# Refining a nanobody against a cyanobacterial maturation protease

The target was the nickel-type superoxide dismutase maturation protease from Cyanophyceae, or possibly one domain of it. The site consisted of several strands and their neighboring loops, which offered both nonpolar side chains and exposed backbone.

Target sequence: MVLWLLRQRRRFRVVGASMLPLLEPGVEVLIDPSAYRQQRPQPGDLVVADHPRQPGLLLIKWVVYVDADGCFLQGLNAMESTDSRKFGLVPWAGLVGQVVCRLP

Starting nanobody (VHH, 125 residues): DVQLVESGGGLVQPGGSLRLSCAASGRTSSIFYTGWFRQAPGKAREFVVAINITGNTKDAVSLEGRFTISRDNAKNTVYLQINSLRPEDTAVYYCASSTSFAVTAGTFLSAVDYWGQGTLVTVSS

Here is the predicted structure of the unmutated complex.
């Protein structure tokens, strides 16, 4: 596929079990880093974000709700997910992009 | 693979209601969105509504809230409740599912990975 048609997509390799059974560890996904440039995330979106308290640590979670200050994020696998239930909202600046699809 | 089986179609009078069901089987863990399209004779297949595994929905705006989607995770089944039926709702209704995570009402058709065989809804005046 021509890179121009991909609109500067990024790859992200899933680490950990927080998104089981939807995403197994080691699966790669395609990220749209421009998805939220002109609009906020919606509840139900799947996103990659920076951990708000651990610089450089990337998270993949789904958006439960949004407010003026950011997103409340959760994993699908509650037993294996450290997410906004523990560290609170992820600020807008922490959003890396929207997860679009799995890569083969 | 994934199989989708619709049921619940039939003949109804204007003003009536129907509930359609879409039962999924096979390798369903990869599915993120499930939804409904409809196709009247001689017309293009039209998006109706979709729901993802977290319960969030995408609706066709023109349908004025008469179509409600829900899911029963335990049964791998998605339902379409159609209220206040009108003759223009006559169509074959298709269940569809997608493994894509980022869809809109306008993009879902191109993102569909699996289709059901369809169930006919006829609304006669």
């Amino acid at each position: 596929m021509v890179l121009w048609l991909l609109r500067q997509r990024r790859r992200f390799r899933v680490v950990g079990a927080s998104m089981l059974p939807l995403l197994e560890p080691g699966v790669e996904v395609l990220i749209d880093p421009s998805a939220y440039r002109q609009q906020r995330p919606q509840p139900g979106d799947l996103v990659v974000a920076d951990h708000p308290r651990q610089p450089g640590l990337l998270l993949i979670k789904w958006v439960v709700y949004v407010d003026a200050d950011g997103c409340f994020l959760q994993g699908l696998n509650a037993m294996e997910s450290t997410d906004s239930r523990k560290f609170g909202l992820v600020p807008w600046a922490g959003l890396v992009g929207q997860v679009v699809c799995r890569l083969p | 693979d994934v199989q989708l089986v619709e049921s619940g179609g039939g003949l109804v009078q204007p003003g009536g209601s129907l509930r359609l069901s879409c039962a999924a089987s096979g390798r369903t863990s990869s599915i993120f969105y499930t939804g409904w399209f409809r196709q009247a004779p001689g017309k293009a297949r039209e998006f109706v509504v979709a729901i993802n595994i977290t319960g969030n929905t995408k609706d066709a705006v023109s349908l004025e809230g008469r179509f409600t989607i829900s899911r029963d995770n335990a049964k791998n089944t998605v339902y379409l409740q159609i209220n206040s039926l009108r003759p223009e709702d006559t169509a074959v209704y298709y269940c569809a599912s997608s493994t894509s995570f980022a869809v809109t009402a306008g993009t879902f058709l191109s993102a569909v990975d699996y289709w059901g065989q369809g169930t006919l809804v006829t609304v006669s005046s």

Every structure and binding outcome here came from computation, not experiment. Residues are numbered sequentially along each chain, without an antibody numbering scheme. A script chose each candidate's changes and applied them to the parent sequence, meaning the best design so far.

In the starting model, the binder's CDR1 made a backbone hydrogen bond from S30 to target R102 and rested F32 against target L22. In CDR2, N52 and N56 hydrogen-bonded to the backbone of target G44, I53 lay against target L22 and L76, and T54 met target W62. In CDR3, S100 and F101 hydrogen-bonded to the backbone of target V100. The F101 ring sat among target L22, L23, L46 and V99 through R102, while binder A102 contacted target Q98 and V100.

## The target's terminal strand and nearby loops

S30E/I53K was a far poorer predicted binder than the starting sequence. Binder E30 kept the backbone hydrogen bond to target R102 and added packing against it, but K53 left target L76 and only grazed L22. A charged lysine was probably a poor match for these leucines, although the paired changes left the cause uncertain.

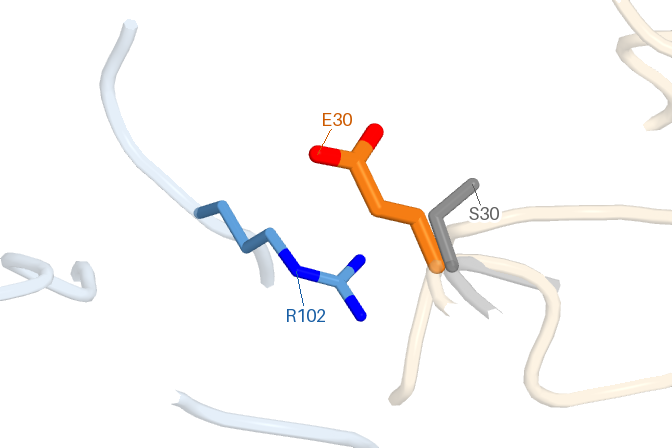
S30E beside target R102, with the old side chain in gray, the new one in orange and the target in blue. The close-ups each come from a single predicted structure, whose polar contacts are dashed; a bond that most other predictions lack is treated as absent in the text.

S100D/A102L also underperformed by a wide margin in silico. Both original residues had lain along the strand carrying target V100, and the candidate could not be placed reliably. A carboxylate near backbone carbonyls or crowding by leucine might have been responsible.

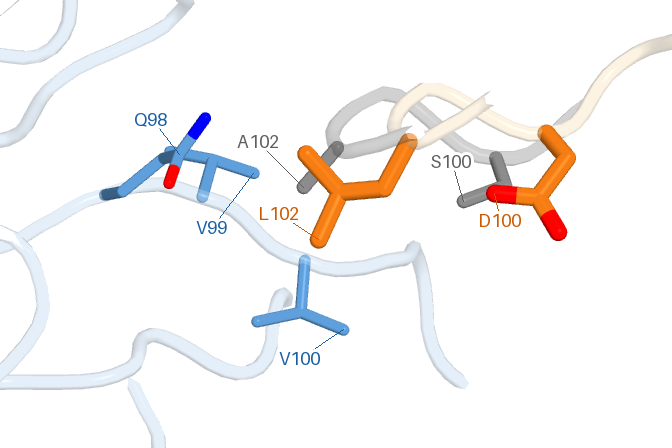
S100D and A102L with target Q98, V99 and V100.

S29N/S30E outperformed the starting sequence in silico and became the parent sequence. Binder S29 had only skimmed target P21, L22 and R102, whereas N29 settled against P21. Binder E30 again leaned on target R102, where its negative charge could complement the arginine. Either change might have supplied the gain, but the result pointed to I53K as the likelier cause of the earlier loss.

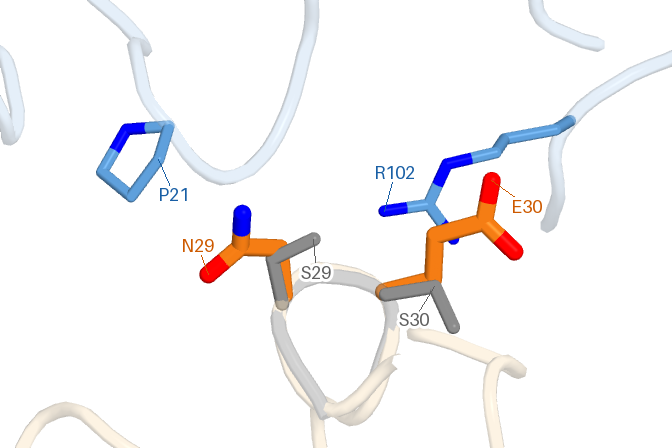
S29N and S30E with target P21 and R102.

N29G/I53M gave a poorer predicted binder than this new parent sequence. Methionine preserved the contacts with target L22 and L76, while glycine, having no side chain, gave up target P21. The visible loss thus lay in CDR1, though methionine's flexibility may also have carried a cost.

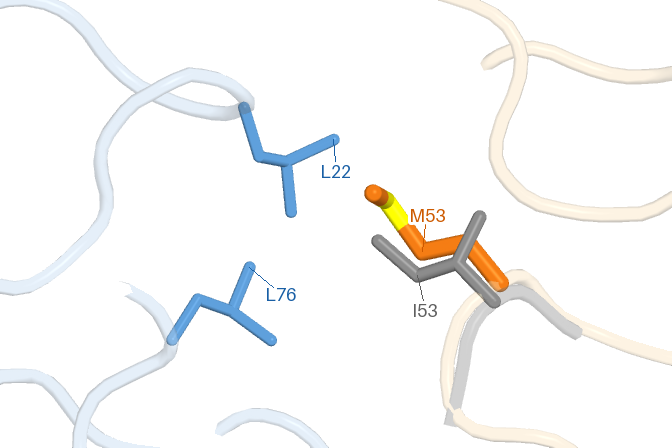
I53M with target L22 and L76.

With F101Y/A102L, predicted binding fell sharply, and no dependable binding geometry emerged. Tyrosine added a hydroxyl to a ring that had been surrounded largely by target leucines and valines, and leucine added bulk beside target Q98 and V100. A102L had now appeared in two large losses, but never alone.

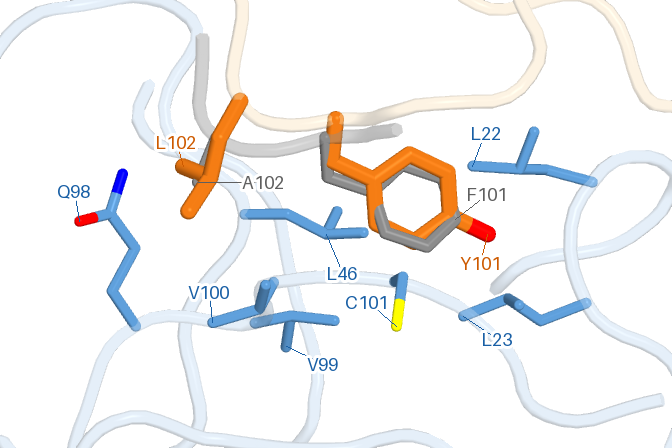
F101Y and A102L with target L22, L23, L46 and Q98 through C101.

## Target W62 and the surface around L22

T54L/T99E underperformed the parent sequence in silico. Binder L54 still met target W62, and E99, like the threonine before it, made only glancing contact with target R102. However, the unchanged binder I53 lost its packing against target L22 and L76. The larger side chain at 54 may have displaced its neighbor, a reason to inspect contacts beyond the changed positions.

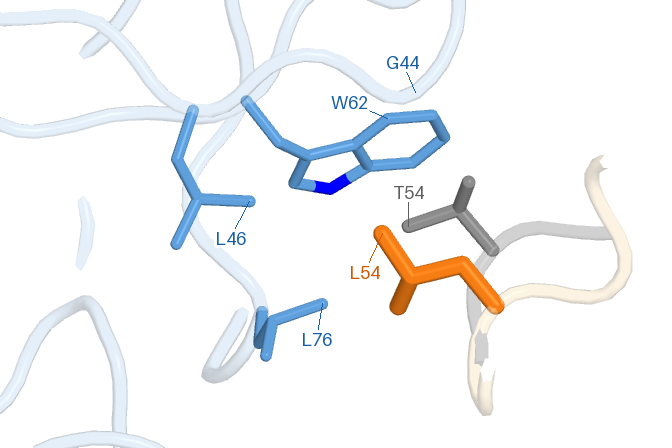
T54L with target G44, L46, W62 and L76.

N29F/S100G was a much poorer predicted binder. The changes replaced the asparagine that rested on target P21 and removed the serine hydroxyl that bonded to the backbone of target V100. Glycine may also have loosened CDR3, but the modelled complex was too uncertain to show what happened.

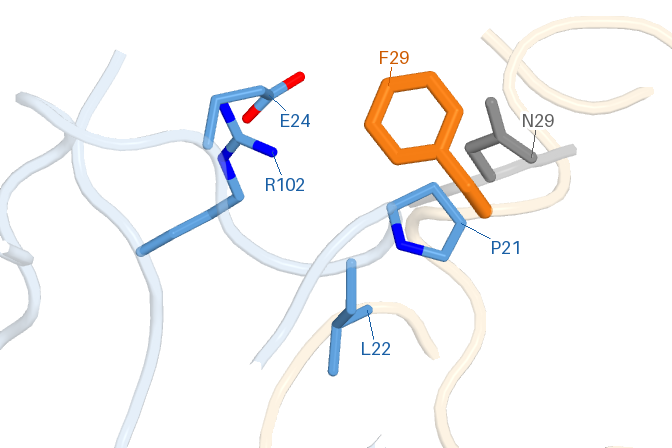
N29F with target P21, L22, E24 and R102.

The T54H/F101Q candidate underperformed heavily in silico and had no reliable placement on the target. Glutamine put a flexible, polar amide where the binder's phenyl ring had filled a broad nonpolar patch. That seemed the likelier problem, although histidine beside target W62 could have contributed.

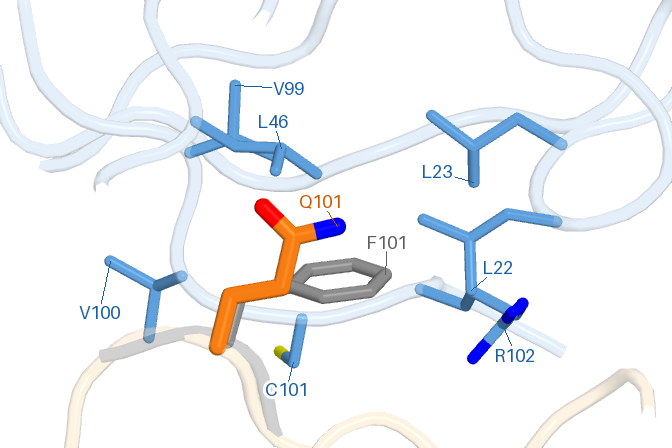
F101Q, laid onto the earlier design's pose, with target L22, L23, L46 and V99 through R102.

F32L/S100N likewise yielded a far poorer predicted binder. In the parent sequence, F32 reached target L22 and L46, and S100 bonded to the target backbone. Leucine remained nonpolar and asparagine could still form hydrogen bonds, yet the complex could not be modelled with confidence. Similar chemistry in a different shape was apparently insufficient at one or both positions.

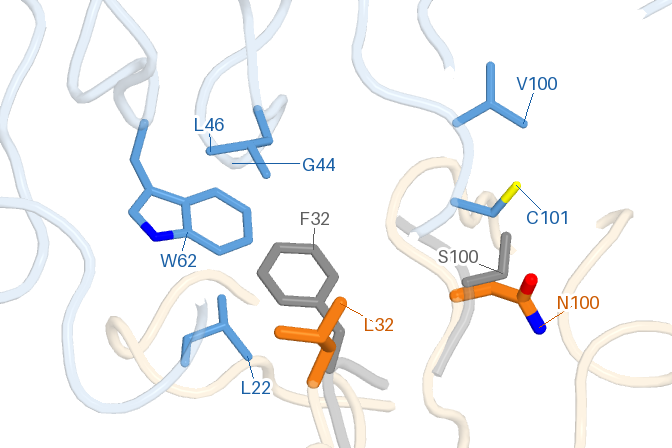
F32L and S100N with target L22, G44, L46, W62, V100 and C101.

N29W/E30F greatly underperformed in silico. Binder F30 retained both the backbone hydrogen bond and the packing with target R102, though without a complementary charge. Binder W29 left target P21 and merely brushed L22, and binder I53 lost target L76. Larger aromatic side chains had not produced a better fit.

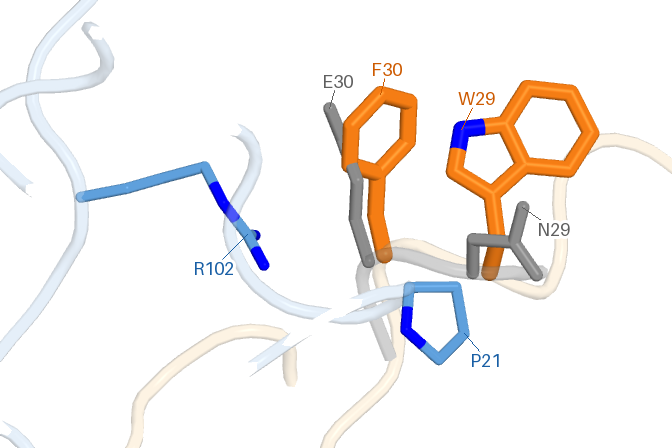
N29W and E30F with target P21 and R102.

## Target G44, R102 and their neighbors

I53V/T54Y came out as a much poorer predicted binder. Tyrosine extended the reach of position 54 from target W62 to G44 and L76 as well, but V53 kept no consistent contact with the target. As with T54L, a bigger residue at 54 coincided with lost packing at 53, suggesting that the two competed for space.

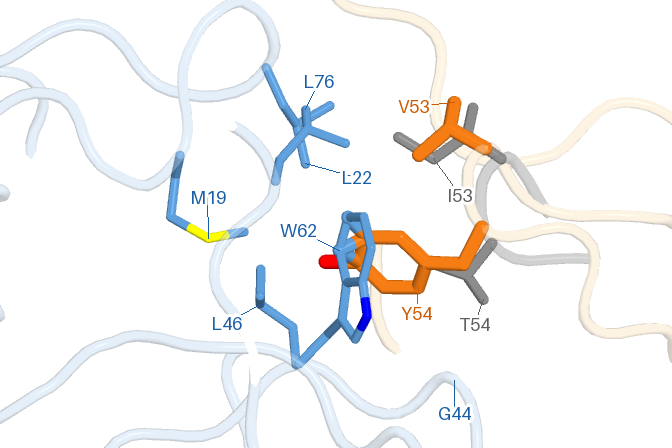
I53V and T54Y with target M19, L22, G44, L46, W62 and L76.

For N56D/F101Y, the computed result was another large decline. Binder D56 stayed against target P43 and G44, its hydrogen bond shifting from the backbone of P43, the partner in the parent sequence, to that of G44. Binder Y101 kept most of the phenylalanine's contacts but lost target R102, and binder E30 lost its backbone bond to the same arginine. The added hydroxyl may have disturbed this region, though the new charge at 56 could also have mattered.

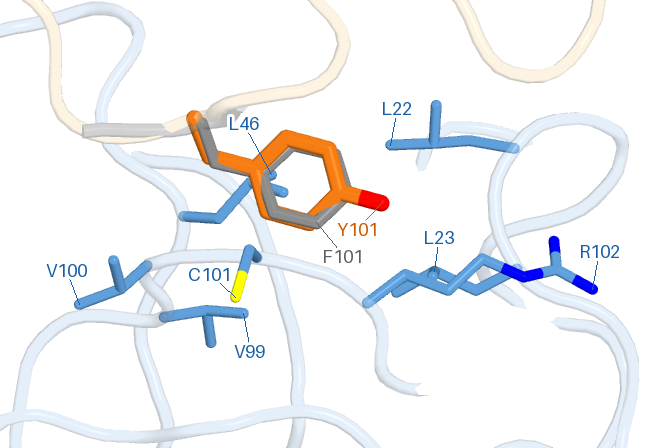
F101Y with target L22, L23, L46 and V99 through R102.

N29V/T99K strongly underperformed the parent sequence in silico, and its position on the target was unresolved. Valine replaced the amide beside target P21 with a branched hydrocarbon, while lysine brought positive charge to a position near target R102. Either could have been unfavorable.

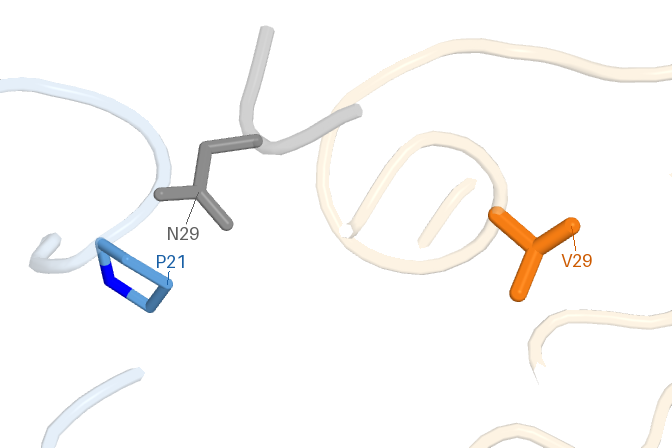
N29V, laid onto the earlier design's pose, with target P21.

N29I/T99Q was also a far poorer predicted binder, again without a trustworthy model of the complex. Because glutamine is neutral, repulsion from target R102 could not explain both this result and the previous one. The shared replacement of binder N29 by a branched, nonpolar residue offered a simpler, though unproven, explanation.

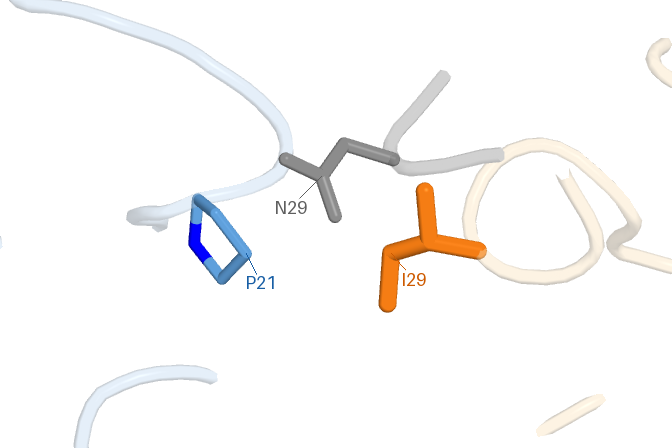
N29I with target P21.

## Side chains and backbone around target V100 and L46

I53V/S100W was a better predicted binder, and both changes joined S29N/S30E in the parent sequence. Tryptophan gave up serine's hydrogen bond but lay against target V100 and C101, and binder A102 gained a backbone-to-backbone hydrogen bond with target V100. Binder V53 kept target L76 while losing L22.

Since the new contacts arose in CDR3, S100W was the more plausible source of the gain. A broad ring could cover the target strand in a way that aspartate, glycine and asparagine could not, and the serine's hydrogen bond was evidently replaceable.

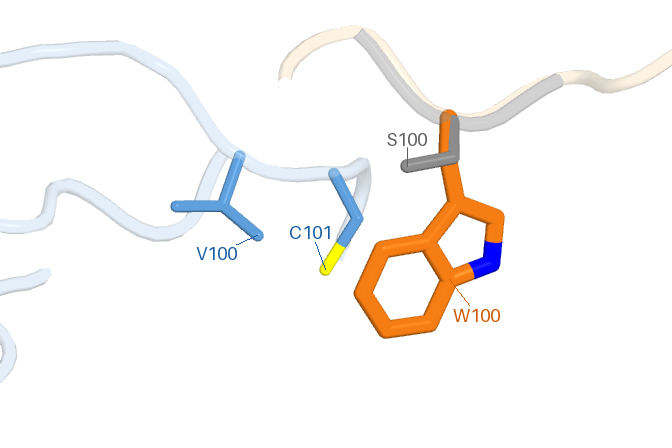
S100W with target V100 and C101.

F32Y/A111K outperformed that parent sequence in silico and was carried forward in turn. Binder F32 had contacted only target L22 in this background, whereas Y32 also reached L46 and hydrogen-bonded to the backbone of target G44. Position 111 made no lasting contact as either alanine or lysine, so the tyrosine probably mattered more. Unlike F101Y, this change gave the added hydroxyl an apparent partner.

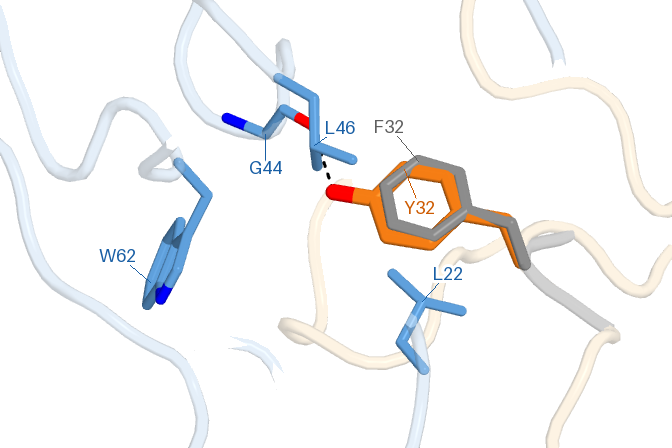
F32Y with target L22, G44, L46 and W62.

I31P/Y32T produced a much poorer predicted binder whose placement was uncertain. Threonine lacked the ring that had covered target L22 and L46 and was probably too short to reach target G44. Binder I31 had made little contact, but proline there could have reshaped the CDR1 backbone.

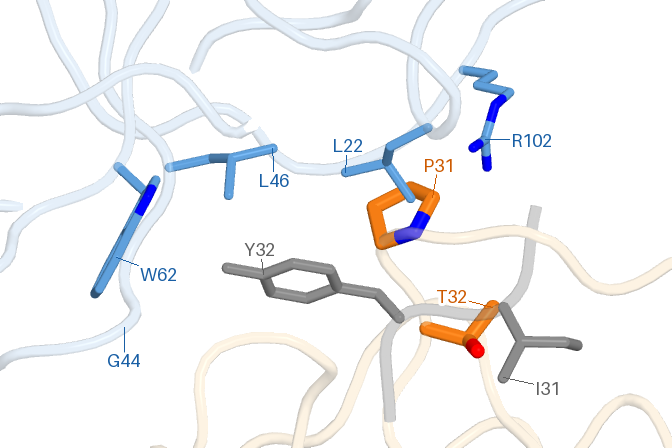
I31P and Y32T, laid onto the earlier design's pose, with target L22, G44, L46, W62 and R102.

E30G/T54V underperformed in silico and was not kept. Binder G30 preserved the backbone hydrogen bond to target R102, which needed no side chain, but lost glutamate's packing and charge. Valine, close to threonine in size, still met target W62. The contacts suggested that the E30 side chain was useful, without excluding a role for the T54 hydroxyl.

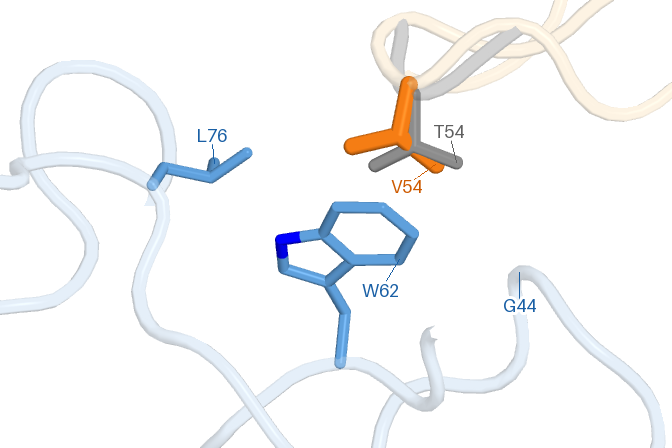
T54V with target G44, W62 and L76.

## The whole interface

The best design overall came from the F32Y/A111K candidate and carried S29N/S30E/F32Y/I53V/S100W/A111K. It was a far better predicted binder than the starting nanobody, and its interface was modelled with confidence.

Final sequence: DVQLVESGGGLVQPGGSLRLSCAASGRTNEIYYTGWFRQAPGKAREFVVAINVTGNTKDAVSLEGRFTISRDNAKNTVYLQINSLRPEDTAVYYCASSTWFAVTAGTFLSKVDYWGQGTLVTVSS

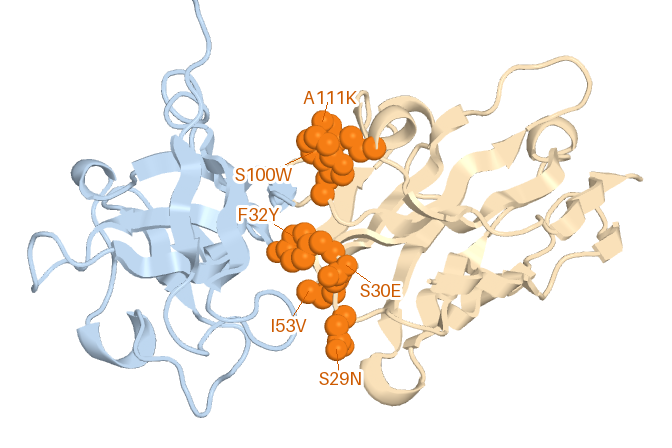
The whole final complex, with the target in pale blue, the binder in pale orange and the side chains that differ from the start as orange spheres.

Because changes always came in pairs, the preferences at single positions remained inferences. In CDR3, the predictions favored aromatic packing combined with backbone pairing: phenylalanine at 101 on the target's leucine- and valine-rich patch, tryptophan at 100 over target V100 and C101, and a small alanine at 102. In CDR1, they favored asparagine at 29 against target P21, glutamate at 30 against target R102, and tyrosine at 32 to span target L22 and L46 while bonding to G44. In CDR2, they favored a branched nonpolar residue at 53 near target L76, a compact threonine at 54 against target W62, and retention of the asparagines at 52 and 56 that bonded to the target backbone, although 52 was never varied.

The predictions argued against binders with glycine or nonpolar replacements at 29, loss of the ring at 32, charge at 53 or 56, bulk at 54 or 102, or polar groups at 101. Long polar residues at 99 and aspartate, asparagine or glycine at 100 also appeared only in poorer candidates. Overall, the favored binder covered the target's nonpolar surface and placed its polar groups where the target offered them a partner.